Researcher: The target is thiamine-phosphate synthase from Luteibacter, an enzyme that joins the two halves of thiamine phosphate; the chain here may be only one domain of it. The binder is a 69-residue minibinder built from three helices.
Target sequence: MTTLLRSRLSGKGVYAITDGPRDDLFAAVEAALAGGARLLQYRDKTTDAERRRAEADELSRICARYGVPFIVNDDVALARETGGGVHLGYPDGSIAEARAQLGPDAIIGVSCYGSIERARQLQAEGADYLGFGAMYASTTKRHATVVSHDVVTQAKALGLPIVAIGGITPDNAQAVIDAGADYLAVVSAIFSASDIQTATRRLADLFDPRPGIIR
Starting binder sequence: SAEDEAEDLLERLMELIRAGPEGEEEFEELYEEAYELVSELAREGNEEAARRLSERLQMLYMDYNDDFI

In silico complex, binder last:
């Protein structure tokens, strides 16, 4: 039975993204999933292949228990070995190469940054979701480009799930949802919180319309 | 040429991304050098090349930088 056939993106919500090694990684991810995360990306930029494989294996099992798609950042081979989808940025190789290794049912997501032109091209190449960012400024890196929220709105016409990333917090997330994002991708707003489950729930609840709202 | 030099720098930046976080100082230095080429192309009136280079640099920077959330 291929669980990848059931990993298609049909909902809306929080896309939790890890940020490298931490002593409590599995508990942290489980808290995010219990808080309502709808996607999980394993993101670890180190070169420690044994640890990354062991962590990705266990996170894949945890995500399966919650019915949440597991996505590996960058590394197609690791995604194949652990049964996950993959997220590809500009330097990370082609969708066609990833599809050849992962098969027709795996989720392959892509970073489009602020470019509708890139999004249209990657959609034509067979991407399963389109990521846009950064939505808000970073305080740490002065060269990061902030993308107009209008790009998210324009991207709705393409018909694929839209993931927004970059600087999203509970205080600024609604504007991104209103622009048309289907998923909010978040790292530190969840994983740096003192109560990860509650932080995740707070963001996830923004996707629930208030009573009495039509449509 | 400036375009040839830009392609060399872009390739080096992509190699540093693949090599992991130990290359951060070199990445930042080469990024600054590449952004000076954007300015040079613009001053020469080669606005489309400058824009394309700037877009590629932005994509690489965003992929390398994991602090913007």
What does the site look like?

Modeller: It is mostly loops, with strand residues between them. One side presents target Y90, P91, Y113 and R118. Another is the loop K141, R142, H143, A144 and T145, which brings positive charge. Between them lie small and apolar residues, G133, A134, I165 and V187, with R43 and D19 nearby. Everything said here about binding comes from computed models; none of it has been measured.

Researcher: And how does the starting design, our first reference, sit on it?

Modeller: Helix 3 does most of the work. Binder R56, M59 and L60 cover target Y90, Y61 and M62 reach the 141–145 loop and its surroundings, and F68 and I69 lie near I165. Helix 1 adds M14 and I17 against P91, and helix 2 adds E24, Y31 and E32 near K141 and H143.

Researcher: Take R56A with M59V, both on helix 3. R56 hydrogen-bonds to target Y90 and lies against it; M59 covers Y90, Y113 and R118. What happens?

Modeller: Computed binding goes down by a large margin, so the reference stays. The model offers no trustworthy placement for either new side chain. Both substitutions shorten a side chain facing Y90, and lost contact area is a plausible cause, but the two can't be separated here.

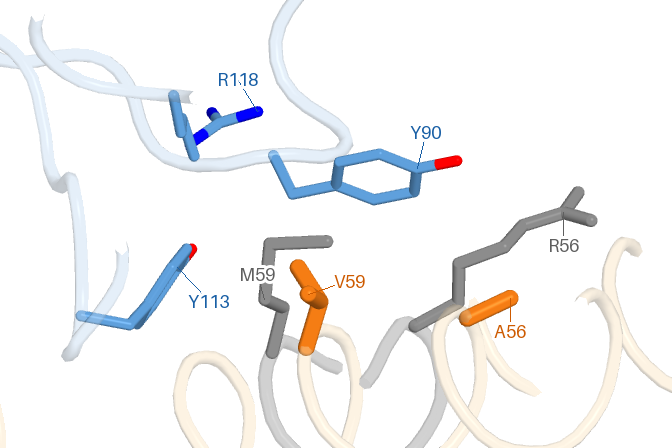
Close-up of R56A and M59V near target Y90, Y113 and R118, with the old side chains in gray, the new ones in orange and the target's residues in blue. Each close-up shows one of several predicted models, with close polar atoms joined by dashes; only those that persist from model to model count as bonds in the text.

Researcher: Next, M62H. M62 sits on helix 3 against target Y113, A134 and A144.

Modeller: Predicted affinity is essentially unchanged, and the reference is kept. H62 still packs against Y113 but no longer against the two alanines. Perhaps the aromatic ring makes up at Y113 for what is lost elsewhere.

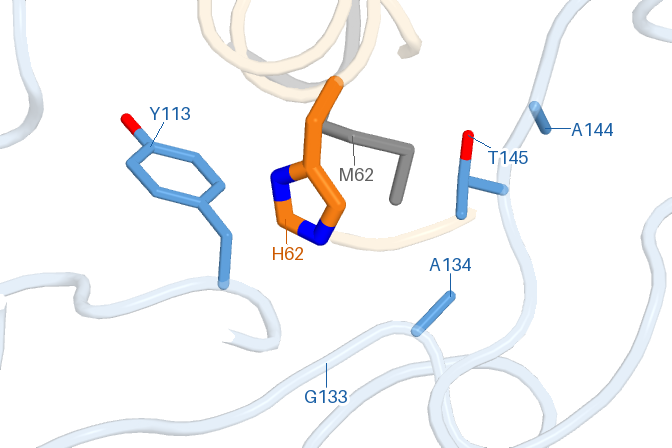
Close-up of M62H near target Y113, A134 and A144.

Researcher: What about R18E with Y61A? R18, on helix 1, only grazes target P91. Y61, on helix 3, packs against K141, H143 and A144.

Modeller: Computed binding goes down, plainly though not drastically, and the reference holds. Neither new residue has a reliable modelled position. Alanine is far too small to replace a tyrosine ring, which may account for the drop, but the charge reversal at 18 came along with it and could share the blame.

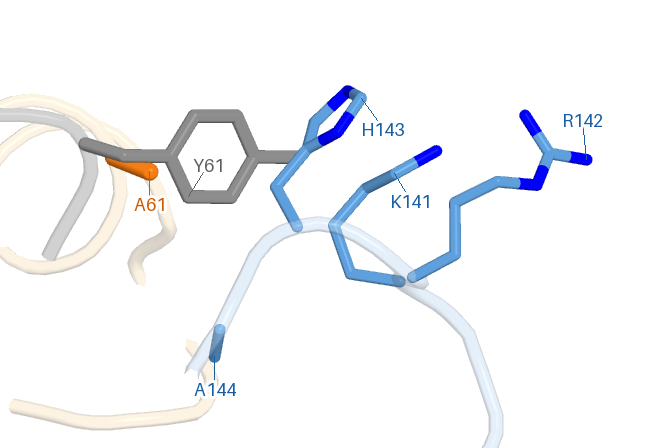
Close-up of Y61A near target K141, R142, H143 and A144.

Researcher: Then M62R with I69M. M62 has the contacts already described, and I69, at the chain's end, packs on target I165, V186 and V187 while its backbone hydrogen-bonds to S188.

Modeller: Predicted affinity is lower, so this variant is not carried forward. Its contacts can't be read with confidence. One inference is that a charged arginine is poorly suited to a spot beside alanines, though the change at 69 may matter as well.

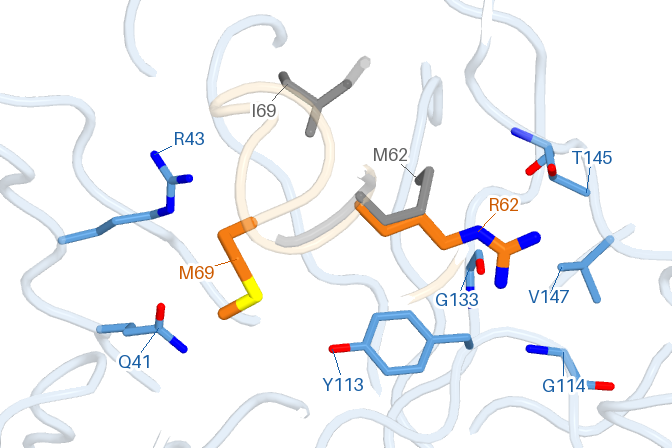
Close-up of M62R and I69M, laid onto the earlier design's pose, near target R43, Y113 and G133.

Researcher: Position 62 again, now with its neighbour: Y61F and M62Y. Y61 lies on K141, H143 and A144, and M62 on Y113, A134 and A144.

Modeller: No real change in computed binding, and the reference remains. F61 keeps all three of the old ring's contacts. Y62 packs on Y113, G133 and A134. Binder Y35 also gains contact with H143, while D66 stops packing on R43. Keeping an aromatic ring at 61 probably preserves most of what that side chain offers.

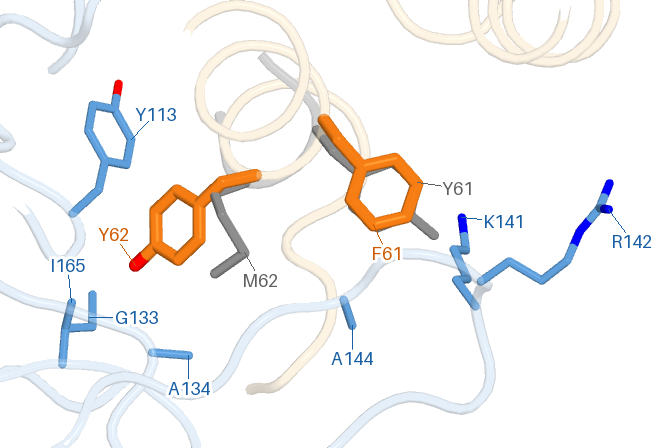
Close-up of Y61F and M62Y near target Y113, A134, K141 and A144.

Researcher: Now M14Q with M59I. M14 is the helix 1 residue on target P91; M59 covers Y90, Y113 and R118.

Modeller: Computed binding goes down sharply, and the reference stands. No dependable pose shows where Q14 and I59 end up. Glutamine is polar where methionine met a proline, and isoleucine is shorter than methionine; either could hurt, and this variant doesn't say which.

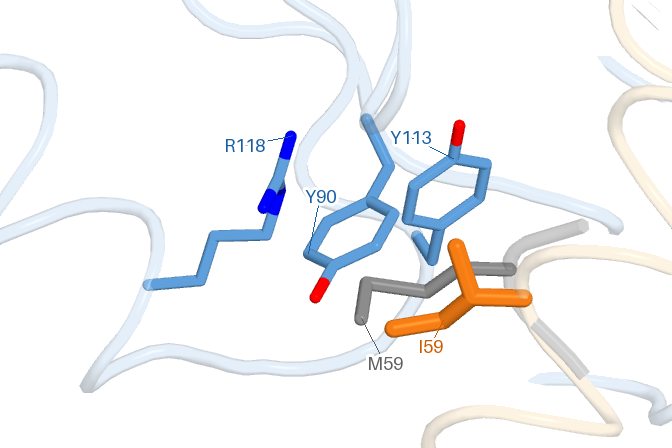
Close-up of M59I near target Y90, Y113 and R118.

Researcher: D67Y is a single substitution near the end of helix 3. D67 comes only marginally close to target S138, T140 and K141.

Modeller: Predicted affinity stays level, so there is nothing to carry forward. Y67 finds no lasting contact with the target, and F68 next door loses its packing on A134. A larger side chain adds little if it has nothing to rest on.

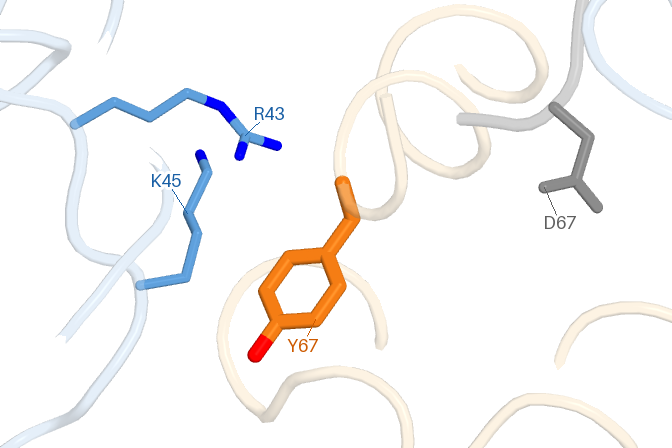
Close-up of D67Y, with the old binder laid onto the new pose, near target R43 and K45.

Researcher: A19R, then. A19 is on helix 1, at the edge, just within reach of target T47.

Modeller: Computed binding holds steady, and the reference is unchanged. R19 makes no stable contact. Elsewhere D66 no longer packs on R43, nor I69 on V187, without visible cost. The position seems too peripheral for the added charge to count.

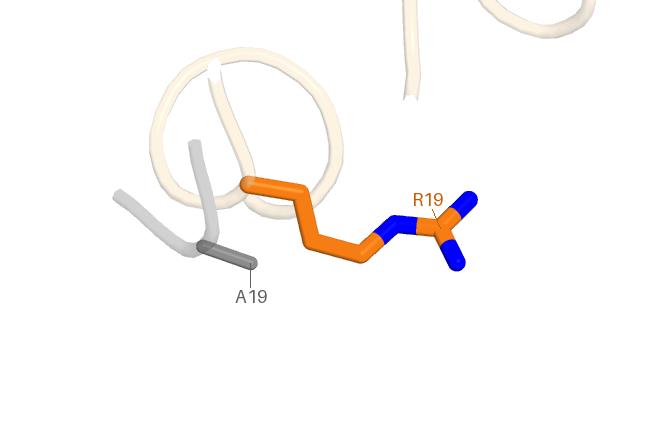
Close-up of A19R, where no target residue is close enough to be drawn.

Researcher: The same position with a ring, and a second change on helix 3: A19Y and M59V. A19 is again at the edge near T47, and M59 on Y90, Y113 and R118.

Modeller: Predicted affinity is lower, and the reference is retained. The modelled pose is too uncertain to give contacts. The smaller valine at 59 is the likelier cause, since M59 has far more contact to lose than A19, but the pairing leaves that unproven.

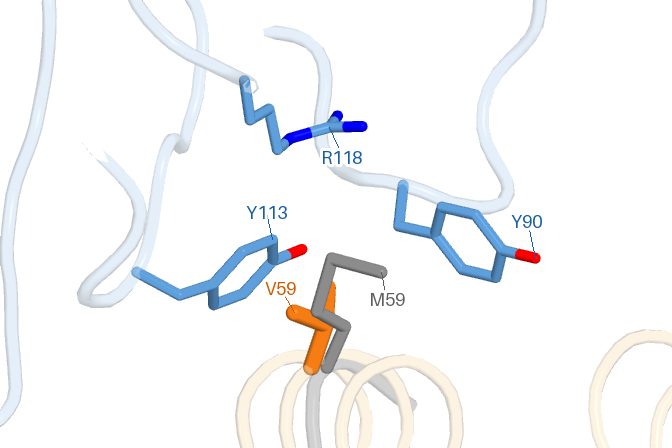
Close-up of M59V, laid onto the earlier design's pose, near target Y90, Y113 and R118.

Researcher: D66E keeps the charge and lengthens the side chain. D66, on helix 3, forms a salt bridge with target R43 and packs on it, with the like-charged D19 close by.

Modeller: The prediction barely moves, and the reference stays in place. E66 only skims R43, so the salt bridge is gone, and I69 loses V187. That bridge apparently contributes little to the computed binding.

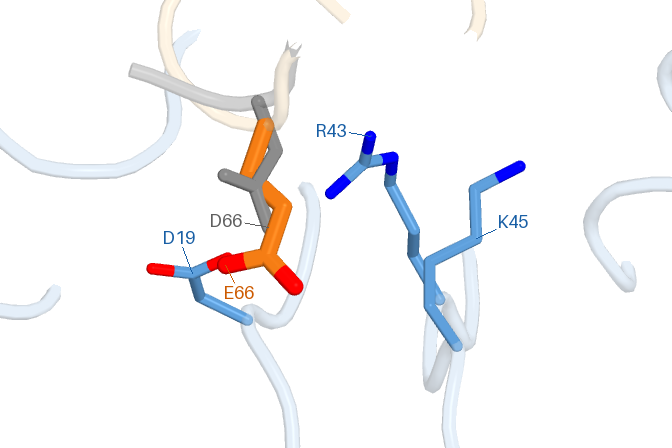
Close-up of D66E near target D19, R43 and K45.

Researcher: E24Q removes a charge instead. E24, on helix 2, makes a salt bridge with target K141.

Modeller: Computed binding is about the same, so the reference continues. Q24 hardly reaches K141, and M62 gives up its contact with A144. An exposed salt bridge often adds little, which would fit this result.

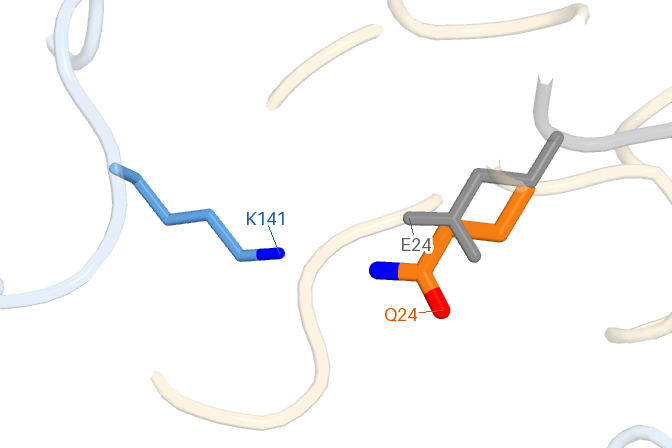
Close-up of E24Q near target K141.

Researcher: I17V trims one carbon from a helix 1 residue that packs on target P91.

Modeller: Computed binding goes up, and this variant becomes the new reference, so V17 is carried forward. V17 still packs on P91. Around it, L60 loses P91, D66 stops packing on R43 though its salt bridge remains, and D63 is no longer close to the like-charged D92. That last change may help a little, but the contacts don't really explain the gain.

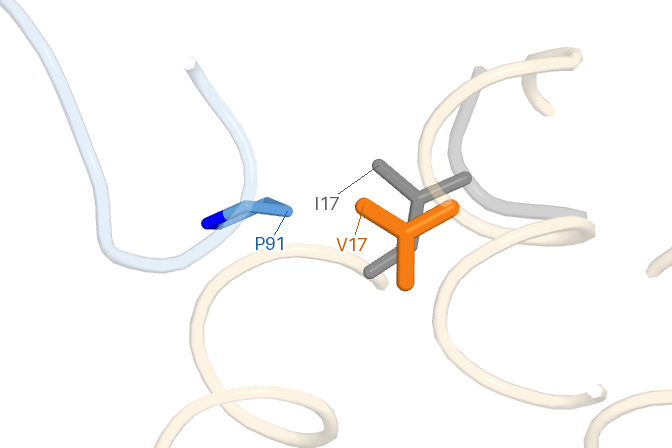
Close-up of I17V near target P91.

Researcher: On that new reference, D66I. D66 still has its salt bridge with target R43.

Modeller: Predicted affinity is flat, and the V17 reference stays. I66 trades the charged contact for packing on I165, an apolar partner that suits it. L60 regains P91 and F68 gains K141, but V17 loses P91, Q58 loses its packing on T145 and I69 loses I165. Gains and losses seem to cancel.

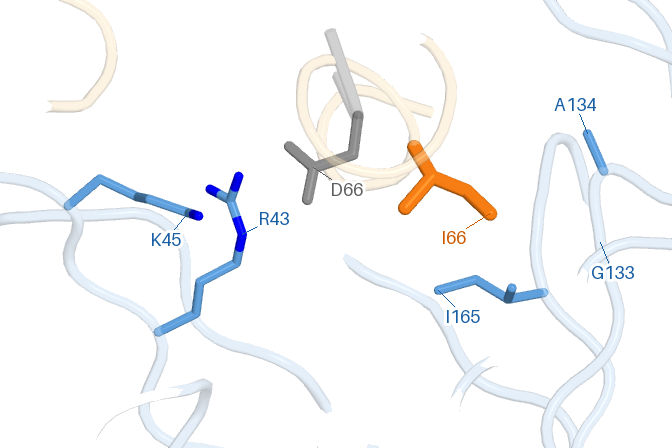
Close-up of D66I near target R43, G133, A134 and I165.

Researcher: E28M with D63G. E28, on helix 2, is at the margin near target K141. D63, on helix 3, hydrogen-bonds to Y113 and to the backbone of Y90, and packs on P91 and Y113.

Modeller: Computed binding goes down a long way, and the reference is kept. Neither M28 nor G63 holds a steady contact. Hydrogen bonds from E32 and Y61 to H143, and from N65 to K141, disappear too, while F68 picks up I165. Glycine has no side chain to replace what D63 did, and it can also loosen a helix; that is the likelier source, though E28M can't be cleared.

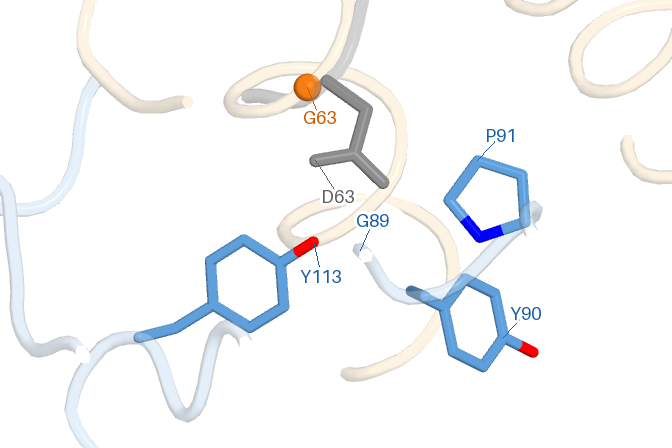
Close-up of D63G near target G89, Y90, P91 and Y113.

Researcher: D63H tests that position alone, with D63 making the same contacts to Y90, P91 and Y113.

Modeller: Predicted affinity shows no meaningful shift, and the reference doesn't change. H63 still hydrogen-bonds to Y113 and packs on G89, P91 and Y113, though the bond to Y90's backbone is lost. Y35 gains H143, while Y61 and M62 both lose A144. Histidine is polar and large enough to stand in for much of the aspartate's role.

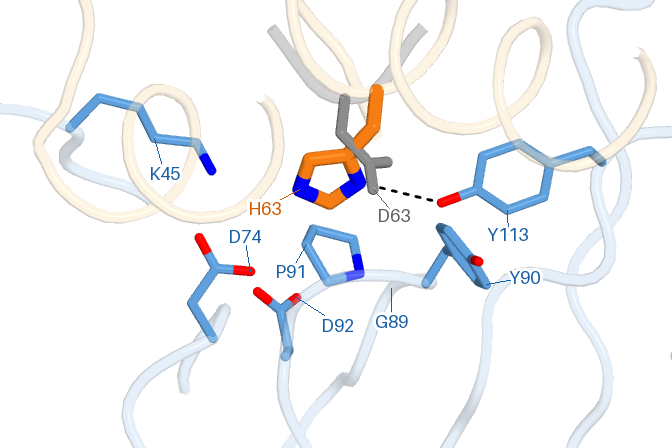
Close-up of D63H near target G89, Y90, P91 and Y113.

Researcher: M59F puts a ring where M59 covers target Y90, Y113 and R118.

Modeller: Computed binding is unaltered to any useful degree, and the reference remains. F59 keeps all three contacts. F68 gains Y113 and G133, whereas E24 loses its salt bridge with K141, and Y61 and M62 lose A144. Phenylalanine is bulky and apolar, like methionine, which may be why it is tolerated.

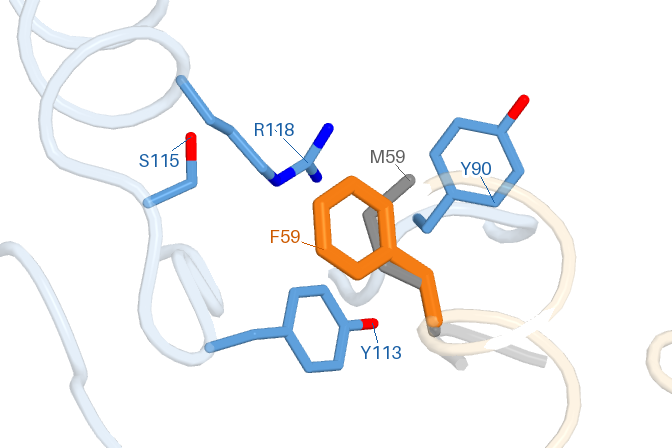
Close-up of M59F near target Y90, Y113 and R118.

Researcher: Now D66I and D67Y together. In the reference, D66 bridges to target R43, and D67 just brushes T140 and K141.

Modeller: Predicted affinity is higher, by a large step, and the pair is carried forward as the reference. The binder shifts on the target. I66 packs on G133, A134, I165 and G166, and Y67 on I17, R43, I165 and V187. F68 moves to D19, and I69 to A134 and S138. Two acidic residues give way to an apolar one and an aromatic one beside an apolar patch, a sensible match. Neither substitution alone moved the prediction, although D67Y alone was tried before V17 was in place, so the gain is best credited to the combination.

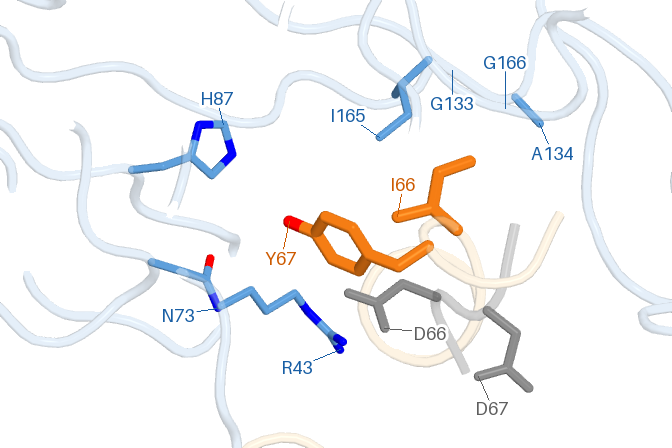
Close-up of D66I and D67Y near target R43, G133, A134, I165 and G166.

Researcher: Which design is the overall best, then?

Modeller: This one, the start plus I17V, D66I and D67Y, with a computed binding far better than the starting design's and a confidently modelled interface.
Final binder sequence: SAEDEAEDLLERLMELVRAGPEGEEEFEELYEEAYELVSELAREGNEEAARRLSERLQMLYMDYNIYFI

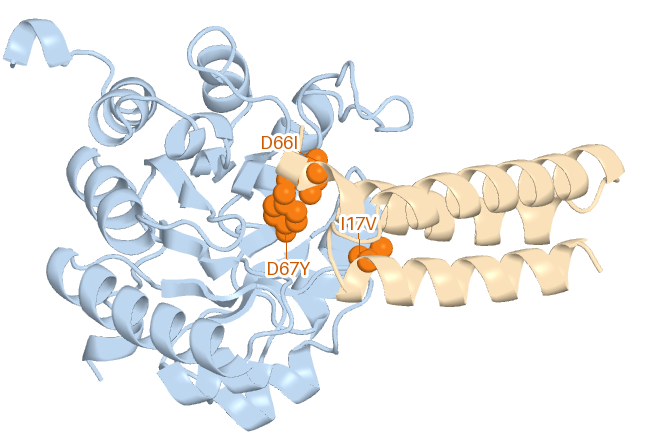
The whole final complex, with the target in pale blue, the binder in pale orange and the side chains that differ from the start as orange spheres.

Researcher: What does this target want from a binder?

Modeller: The predictions favor a third helix that carries the interface. Facing target Y90, Y113 and R118, position 59 favors a large apolar side chain: methionine and phenylalanine do equally well, while valine and isoleucine appear only in variants that fall, always with a partner. R56 bonds to Y90 and is worth keeping, though its loss was tested only alongside M59V. Position 63 favors a polar side chain that can bond to Y113, aspartate or histidine; glycine is best avoided, with the caveat that E28M came with it.

At 61, against H143 and A144, an aromatic ring is the safe choice. Position 62 accepts methionine, histidine or, beside F61, tyrosine; arginine is doubtful, having been tried only with I69M.

The largest predicted gain comes from filling the patch around I165, A134 and V187 with I66 and Y67 together. Salt bridges to R43 and K141 look dispensable, since D66E and E24Q change little. On helix 1, a small apolar valine at 17 is favored against P91, for reasons the contacts leave open, and position 19 offers little to gain.